Target: (4S)-4-hydroxy-5-phosphonooxypentane-2,3-dione isomerase from Alphaproteobacteria.

Target sequence: MLIQMVNIKVKEGHAAEFLEAFRINYEGTRSEPGNLRFDVLRDPQDENTFLIYEVFRSAEALEDHRRTEHYKECVRIIDPILAGPRTKVYYNAEMADFL

Starting nanobody, numbered sequentially like the target: EVQLVESGGGLVQPGGSLRLSCAASGFTISDYDVSWVRQAPGKGLEWIGRISHRGTTYYNPSLKSLVTISRDNSKNTLYLQMNSLRAEDTATYYCARDLEVVENLPWPLLAGLDYWGQGTTVTVSS

Predicted starting complex, target first:
Amino acid sequence: MLIQMVNIKVKEGHAAEFLEAFRINYEGTRSEPGNLRFDVLRDPQDENTFLIYEVFRSAEALEDHRRTEHYKECVRIIDPILAGPRTKVYYNAEMADFL
Amino acid sequence: EVQLVESGGGLVQPGGSLRLSCAASGFTISDYDVSWVRQAPGKGLEWIGRISHRGTTYYNPSLKSLVTISRDNSKNTLYLQMNSLRAEDTATYYCARDLEVVENLPWPLLAGLDYWGQGTTVTVSS
């Protein structure tokens, strides 16, 4: 079980472009047998700040995700519109609906 | 476009030293964690060390006495100084960057290294 929360800030004026790229990645990721959760969330006080809540069955499932065309295409589109580095934290599940 | 280009590899005698360079473009090197990784012929990837976005260096404990990582932000370039080289240090050396800055782990997962250079080959032979 691998749980990660990815924080992404985009440049002003680019939130719609971000969401379109992530719609494609979201749809592809939900089809992956190793994905248990992939939520795209936006800060209610900052339209350009997002949290991606991701759960994969294993580190191998995350590797499989990173090899997909929907992942690679999303990264390619997002890179030029970032307002700063993506950041990430990992968690262990103690109590969760996907357990 | 994020690019990493390694240079400085070559043939060196046992006990010798080399400094490898990694020129970065498409991002500011001081904004990210950047790692050195190597792969000996027929072997898996071995993480050498990392310089964090805050400038702190972390090393593989088995290699710590042999290597030094530094960077020059004005040249957007990462360096790997290697000393007292042995035949087992023969490998292709890569620099690589995480897609994300990982805030709560001391070591990157190799899976988190999405941008890789082409590598530079170091051969240690008498």

All structures and binding changes described here are computed predictions, and none has been checked by experiment.

## Mutant 1

Problem: What follows from changing leucine 99 to serine and asparagine 104 to tyrosine in the binder's CDR3 loop?

Solution: The modelled interaction gets weaker than that of the starting design, which remains the current lead. Leu99 rests against target Tyr71, Val75 and Arg86, while Asn104 hydrogen-bonds to the backbone of target Tyr90. The mutant has no reliable pose, but serine is probably too small and polar to replace leucine.

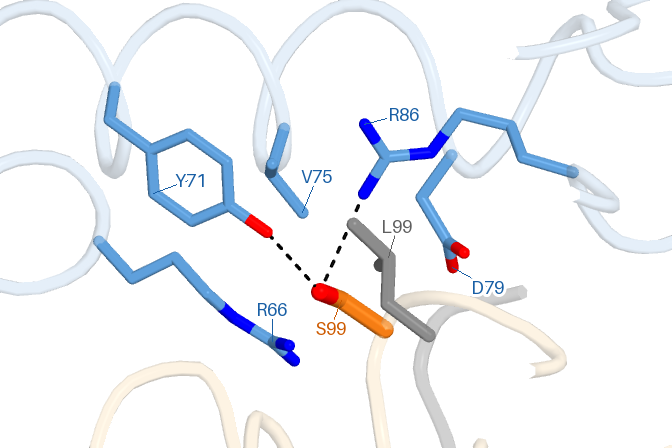
Leucine 99 to serine near target Tyr71, Val75 and Arg86, with the old side chain gray, the new one orange and target residues blue. Dashes in these pictures mark polar contacts in a single prediction; the discussion ignores those that don't recur across predictions.

## Mutant 2

Problem: How does the binder fare with glutamate 103 to glutamine and leucine 110 to tyrosine?

Solution: The pair is predicted to diminish binding. Glu103 lies along target Thr87 and Val89 and pairs backbones with Lys88, while Leu110 only grazes target Glu63. Glutamine could keep the backbone bond, and without a dependable structure the loss goes unexplained.

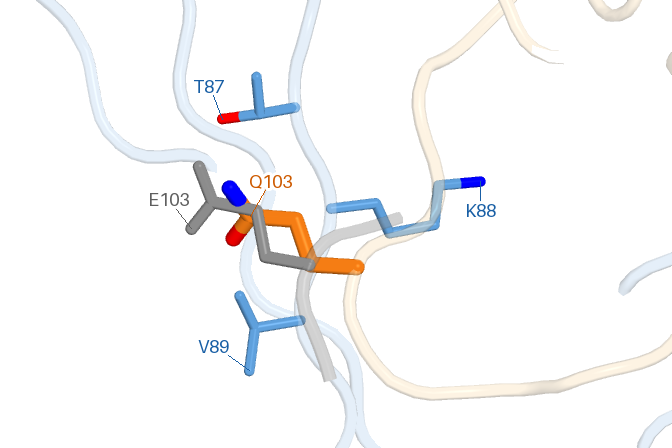
Glutamate 103 to glutamine beside target Thr87, Lys88 and Val89.

## Mutant 3

Problem: What is the effect of glutamate 100 to glutamine with tyrosine 115 to threonine?

Solution: Predicted binding weakens. Binder Glu100 forms salt bridges with target Arg66 and Lys88, and binder Tyr115 hydrogen-bonds to target Asp79. The new contacts are uncertain, but glutamine lacks the charge and threonine probably lacks the reach.

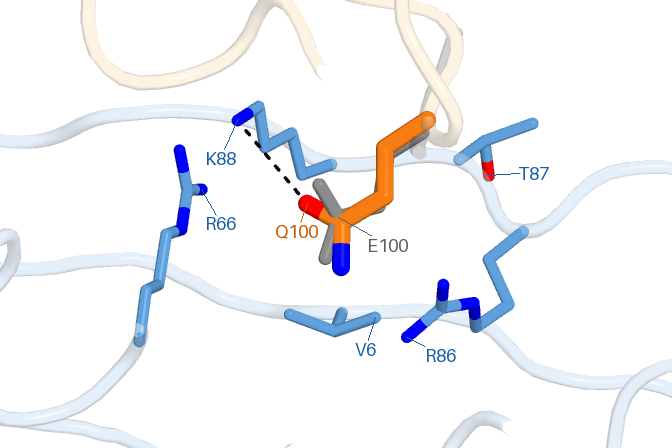
Glutamate 100 to glutamine near target Arg66 and Lys88.

## Mutant 4

Problem: What do leucine 110 to isoleucine and glycine 112 to phenylalanine do together?

Solution: The modelled interaction gets stronger, making this the current lead. Gly112 hardly reached target Arg66, whereas Phe112 lies against target helix residues Ala59, Leu62 and Arg66 and hydrogen-bonds to that arginine through its backbone. Ile110 makes no lasting contact and binder Leu109 leaves target Tyr90, so the ring is the likelier contributor, though it is not tested alone.

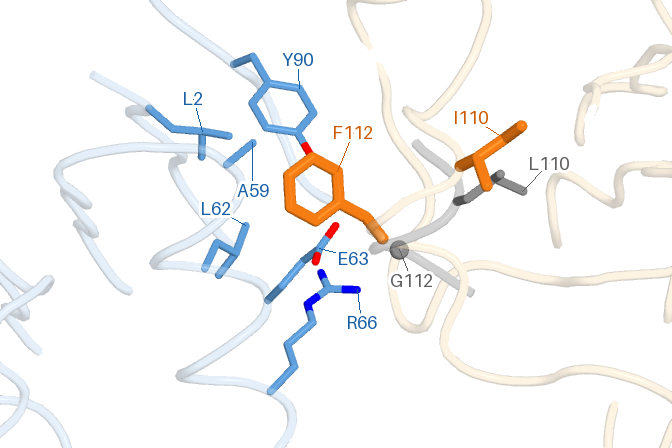
Glycine 112 to phenylalanine and leucine 110 to isoleucine near target Ala59, Leu62 and Arg66.

## Mutant 5

Problem: What comes of asparagine 104 to proline, phenylalanine 112 to leucine and aspartate 114 to threonine?

Solution: These mutations are predicted to diminish binding. In the current lead, Asn104 bonds to the backbone of target Tyr90, Phe112 covers the helix, and Asp114 pairs with target Arg66. No trustworthy pose emerges, but proline cannot donate a hydrogen bond and threonine cannot form a salt bridge.

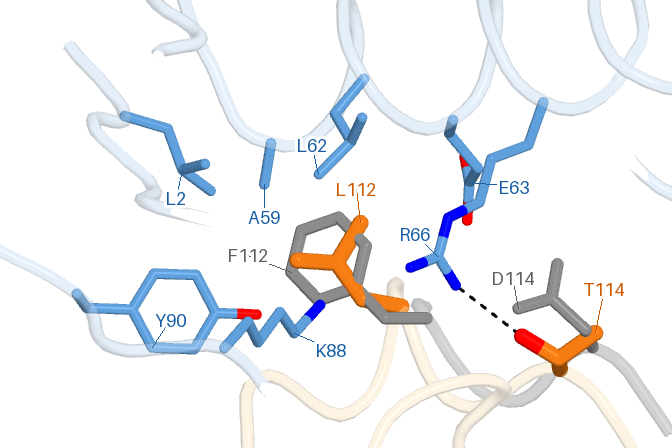
Phenylalanine 112 to leucine and aspartate 114 to threonine near target Leu62 and Arg66.

## Mutant 6

Problem: What if phenylalanine 112 to leucine comes with aspartate 114 to glutamate?

Solution: This pair is predicted to boost binding, and both mutations are kept. Leu112 touches less of the target helix but retains Leu62 and the backbone bond to Arg66. Glu114 preserves the salt bridge to target Arg66 and, probably through its extra length, also touches and hydrogen-bonds to Tyr71. Elsewhere, binder Glu100, Val102 and Leu109 pick up target Val6, Lys88 and Tyr90, respectively.

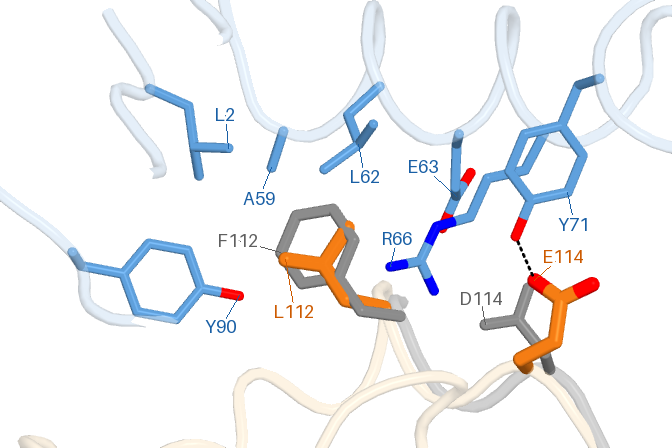
Phenylalanine 112 to leucine and aspartate 114 to glutamate near target Leu62, Arg66 and Tyr71.

## Mutant 7

Problem: How do leucine 105 to methionine, leucine 109 to tyrosine and leucine 112 to aspartate affect the binder?

Solution: The modelled interaction strengthens, and all three carry forward. Asp112 trades contact with target Leu62 for a salt bridge to Lys88 and a hydrogen bond to Tyr90, suggesting that an acid suits this basic patch. Met105 stays on target Tyr90, and Tyr109 adds target Leu2. Binder Ala111 gains target Leu62 and Arg66, although binder Asp98 loses its salt bridges to target Arg66 and Lys88.

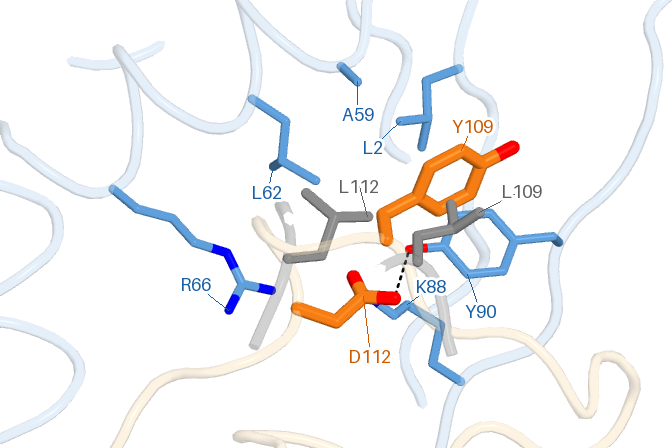
Leucine 112 to aspartate and leucine 109 to tyrosine near target Leu2, Lys88 and Tyr90.

## Mutant 8

Problem: What results from methionine 105 to leucine and aspartate 112 to glycine?

Solution: Predicted binding falls sharply. Leucine and methionine at 105 have both touched target Tyr90, so suspicion falls on glycine, which cannot replace the salt bridge to target Lys88. The mutant cannot be placed reliably enough to check this.

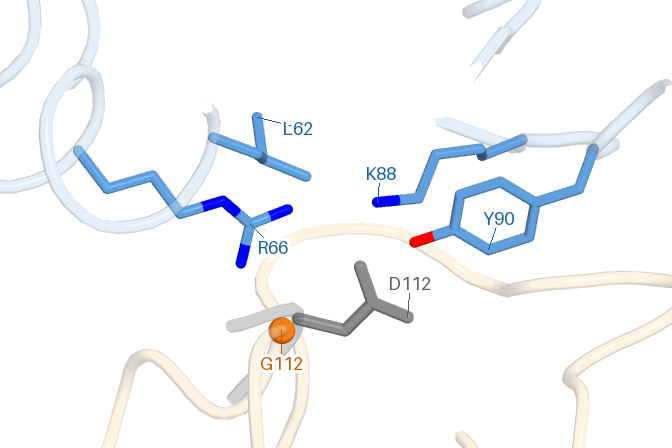
Aspartate 112 to glycine near target Arg66, Lys88 and Tyr90.

## Mutant 9

Problem: What happens with tyrosine 32 to serine in CDR1, plus valine 102 to tryptophan and alanine 111 to isoleucine?

Solution: The modelled interaction gets much weaker. Tyr32 leans on target Pro85, Val102 on target Tyr90, and Ala111 on target Leu62 and Glu63. Losing the ring at 32 or crowding the other sites could be responsible, but the new arrangement is unresolved.

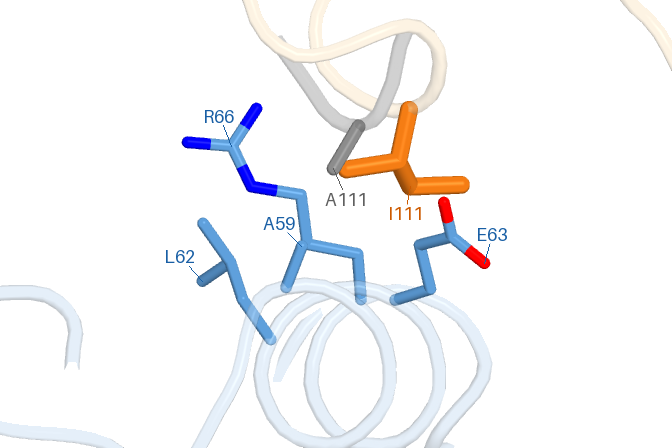
Alanine 111 to isoleucine beside target Leu62 and Glu63.

## Mutant 10

Problem: How does the binder respond to aspartate 31 to tyrosine and leucine 99 to tryptophan?

Solution: The pair is predicted to diminish binding greatly. Asp31 only brushes target Pro85, while Leu99 nestles among target Tyr71, Val75 and Arg86. Tryptophan may be too large for that space, though there is no credible pose to show it.

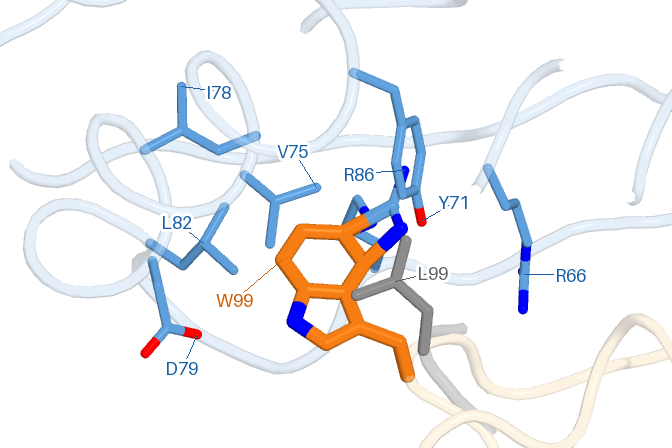
Leucine 99 to tryptophan among target Tyr71, Val75 and Arg86.

## Mutant 11

Problem: What follows from leucine 99 to asparagine, tyrosine 109 to leucine and glutamate 114 to aspartate?

Solution: A much weaker modelled interaction results. In the current lead, Leu99 and Glu114 both meet target Tyr71, and Tyr109 spans target Leu2 and Tyr90. The mutant's placement is uncertain, but a polar residue at 99 and a shorter acid at 114 could both loosen the hold on Tyr71.

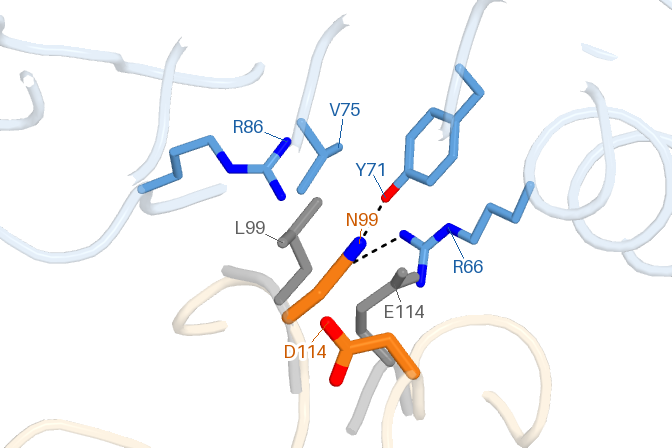
Leucine 99 to asparagine and glutamate 114 to aspartate near target Arg66 and Tyr71.

## Mutant 12

Problem: What do tyrosine 32 to glutamine, asparagine 104 to tryptophan and alanine 111 to lysine do?

Solution: Expected binding drops steeply. The mutations remove the ring on target Pro85 and the amide bonded to target Tyr90, and put a long, positive side chain near target Arg66. Any of these might hurt, and no firm structure distinguishes them.

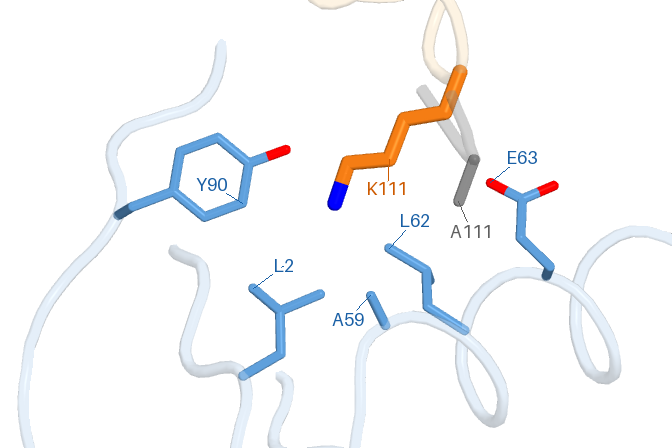
Alanine 111 to lysine near target Ala59, Leu62 and Glu63.

## Mutant 13

Problem: What is the effect of leucine 99 to aspartate with tyrosine 109 to leucine?

Solution: The modelled interaction becomes far weaker. Leu109 still touches target Leu2 and Tyr90. Asp99 gains a salt bridge to target Arg66 and a hydrogen bond to Tyr71, but leucine's nonpolar contacts vanish. Binder Glu114 and Tyr115 also lose their hydrogen bonds to target Tyr71 and Asp79. The new polar contacts apparently fail to repay these losses.

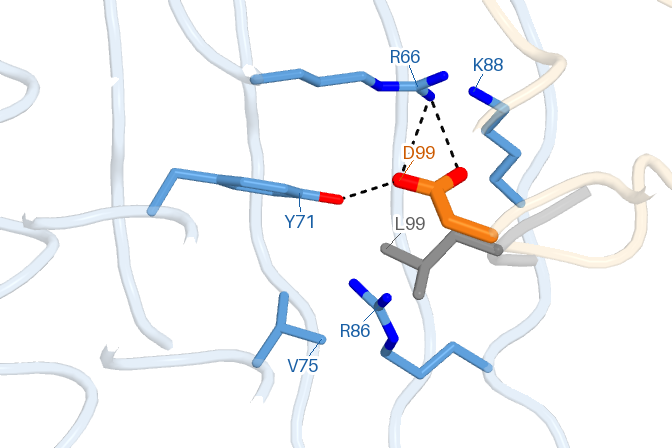
Leucine 99 to aspartate near target Arg66, Tyr71 and Val75.

## Mutant 14

Problem: What if tyrosine 109 to leucine comes with valine 102 to methionine?

Solution: Together they are predicted to boost binding, and this becomes the current lead. Val102 touched only target Tyr90, while the longer, flexible Met102 also lies against target Lys88. Leu109 keeps target Leu2 but gives up Tyr90. The added packing on the strand plausibly helps, though neither mutation is isolated.

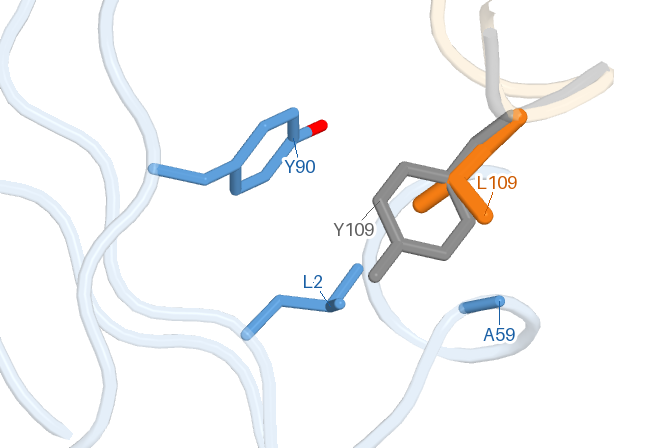
Tyrosine 109 to leucine near target Leu2 and Tyr90.

## Mutant 15

Problem: What comes of tyrosine 32 to asparagine and aspartate 112 to serine?

Solution: Computed binding is greatly diminished. Tyr32 covers target Pro85, and Asp112 bonds to target Lys88 and Tyr90. No convincing pose is found, but asparagine offers less packing surface and serine has no charge to pair with the lysine.

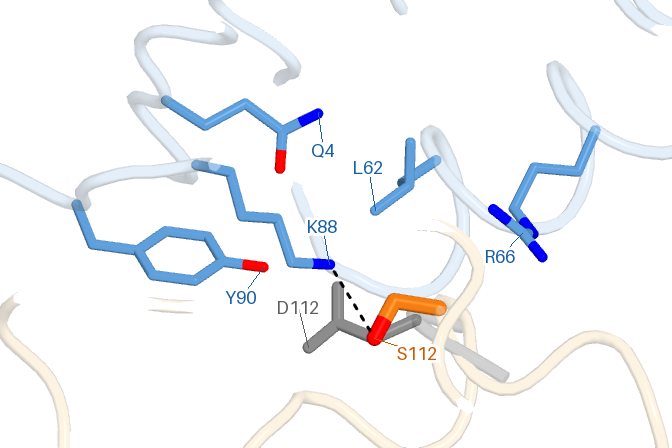
Aspartate 112 to serine near target Lys88 and Tyr90.

## Mutant 16

Problem: How do leucine 99 to glutamine and glutamate 114 to tryptophan fare?

Solution: The modelled interaction gets weaker. Gln99 touches and hydrogen-bonds to target Tyr71 but lets go of Val75 and Arg86. Trp114 rests on target Arg66 without the salt bridge or the bond to Tyr71. New salt bridges from binder Asp98 and Glu100 seem insufficient to compensate.

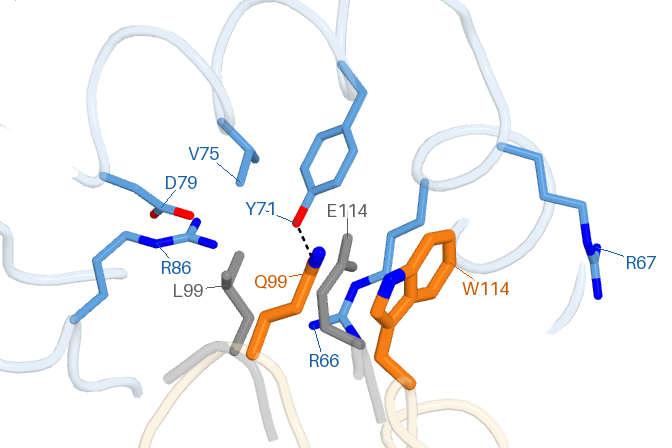
Leucine 99 to glutamine and glutamate 114 to tryptophan near target Arg66, Tyr71 and Val75.

## Mutant 17

Problem: What results from leucine 99 to aspartate, methionine 105 to leucine and alanine 111 to tryptophan?

Solution: The combination is predicted to diminish binding substantially. Asp99 exchanges nonpolar packing for polar bonds to target Tyr71 and Arg86, while Leu105 stays on target Tyr90. Trp111 reaches target Leu2 and Ala59 but loses Leu62 and the backbone bond to Arg66, suggesting that its bulk displaces the loop. Binder Glu114 also parts from target Tyr71.

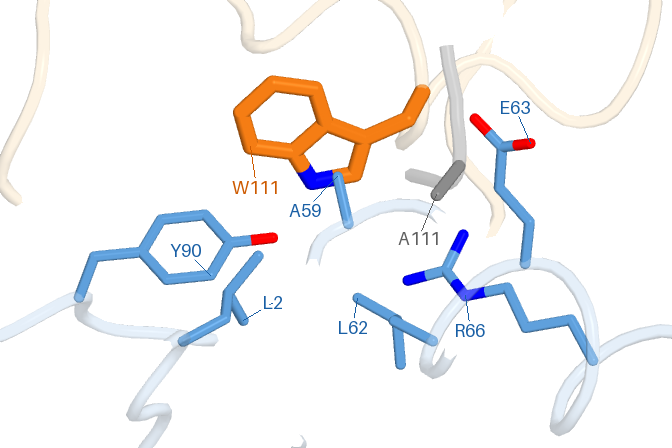
Alanine 111 to tryptophan near target Leu2, Ala59 and Glu63.

## Mutant 18

Problem: What happens with methionine 102 to valine and alanine 111 to glutamate?

Solution: The modelled interaction weakens greatly. Val102 loses methionine's contact with target Lys88. Glu111 keeps the backbone bond to target Arg66 but shifts from Leu62 to Ala59 and brings its negative charge close to target Glu63, where repulsion is likely.

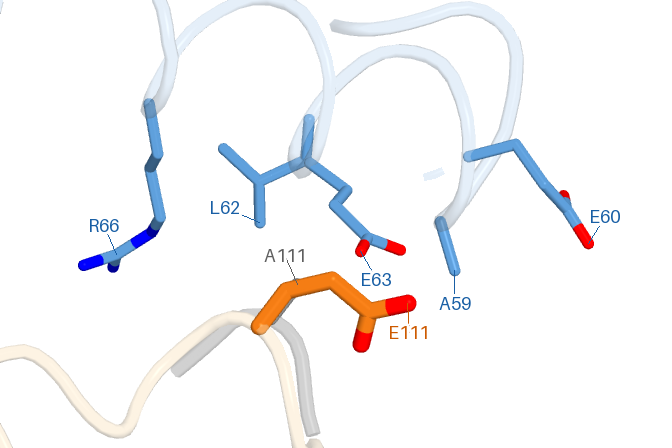
Alanine 111 to glutamate near target Ala59, Glu63 and Arg66.

## Mutant 19

Problem: What do aspartate 31 to tyrosine and leucine 109 to aspartate do together?

Solution: They are predicted to diminish binding sharply. Asp31 scarcely meets target Pro85, whereas Leu109 makes a hydrophobic contact with target Leu2. A charge would probably suit that spot poorly, although the mutant's pose is too uncertain to tell.

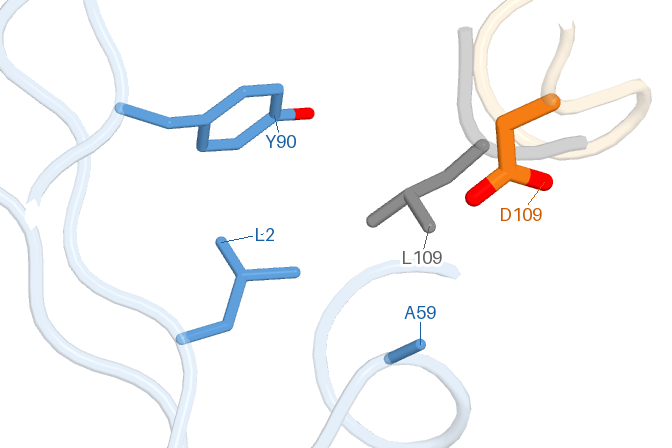
Leucine 109 to aspartate near target Leu2, Ala59 and Tyr90.

## The final design

The best design overall is mutant 14: EVQLVESGGGLVQPGGSLRLSCAASGFTISDYDVSWVRQAPGKGLEWIGRISHRGTTYYNPSLKSLVTISRDNSKNTLYLQMNSLRAEDTATYYCARDLEVMENMPWPLIADLEYWGQGTTVTVSS

It carries valine 102 to methionine, leucine 105 to methionine, leucine 110 to isoleucine, glycine 112 to aspartate and aspartate 114 to glutamate. Its modelled interaction is much stronger than the starting design's, and its interface is predicted with moderate confidence.

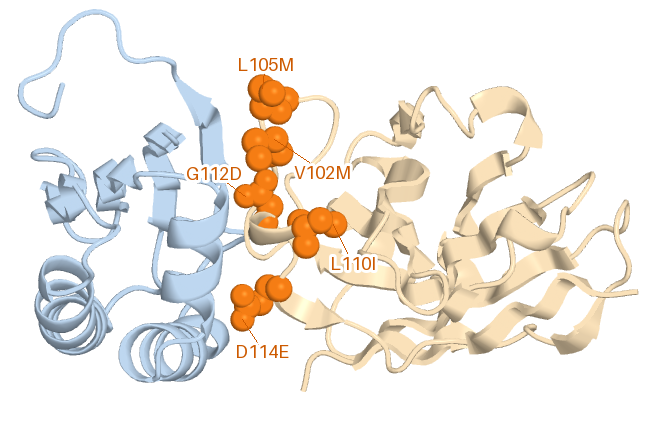
The final complex, with the target pale blue, the binder pale orange and side chains that differ from the start as orange spheres.

## What this target wants

The predictions favor a CDR3 that grips both the target segment from Arg86 to Tyr90 and the neighboring helices. Binder Val101 and Glu103 pair backbones with that segment, and Asn104 adds a hydrogen bond. Because mutations always come in groups, preferences at single positions are inferences.

Acids are favored at binder positions 100 and 112, facing target Lys88, and at 114, where glutamate reaches both target Arg66 and Tyr71. Nonpolar packing surrounds them: Leu99 against target Tyr71, Val75 and Arg86, Met102 and Met105 against target Tyr90, leucine or tyrosine at 109 against target Leu2, and a small Ala111 against the helix. Binder Tyr32 and Tyr115 hold target Pro85 and Asp79.

The predictions disfavor polar or oversized residues at binder position 99, bulk or charge at 111, an acid at 109, and the loss of Tyr32, Asn104 or the acids at 100, 112 and 114.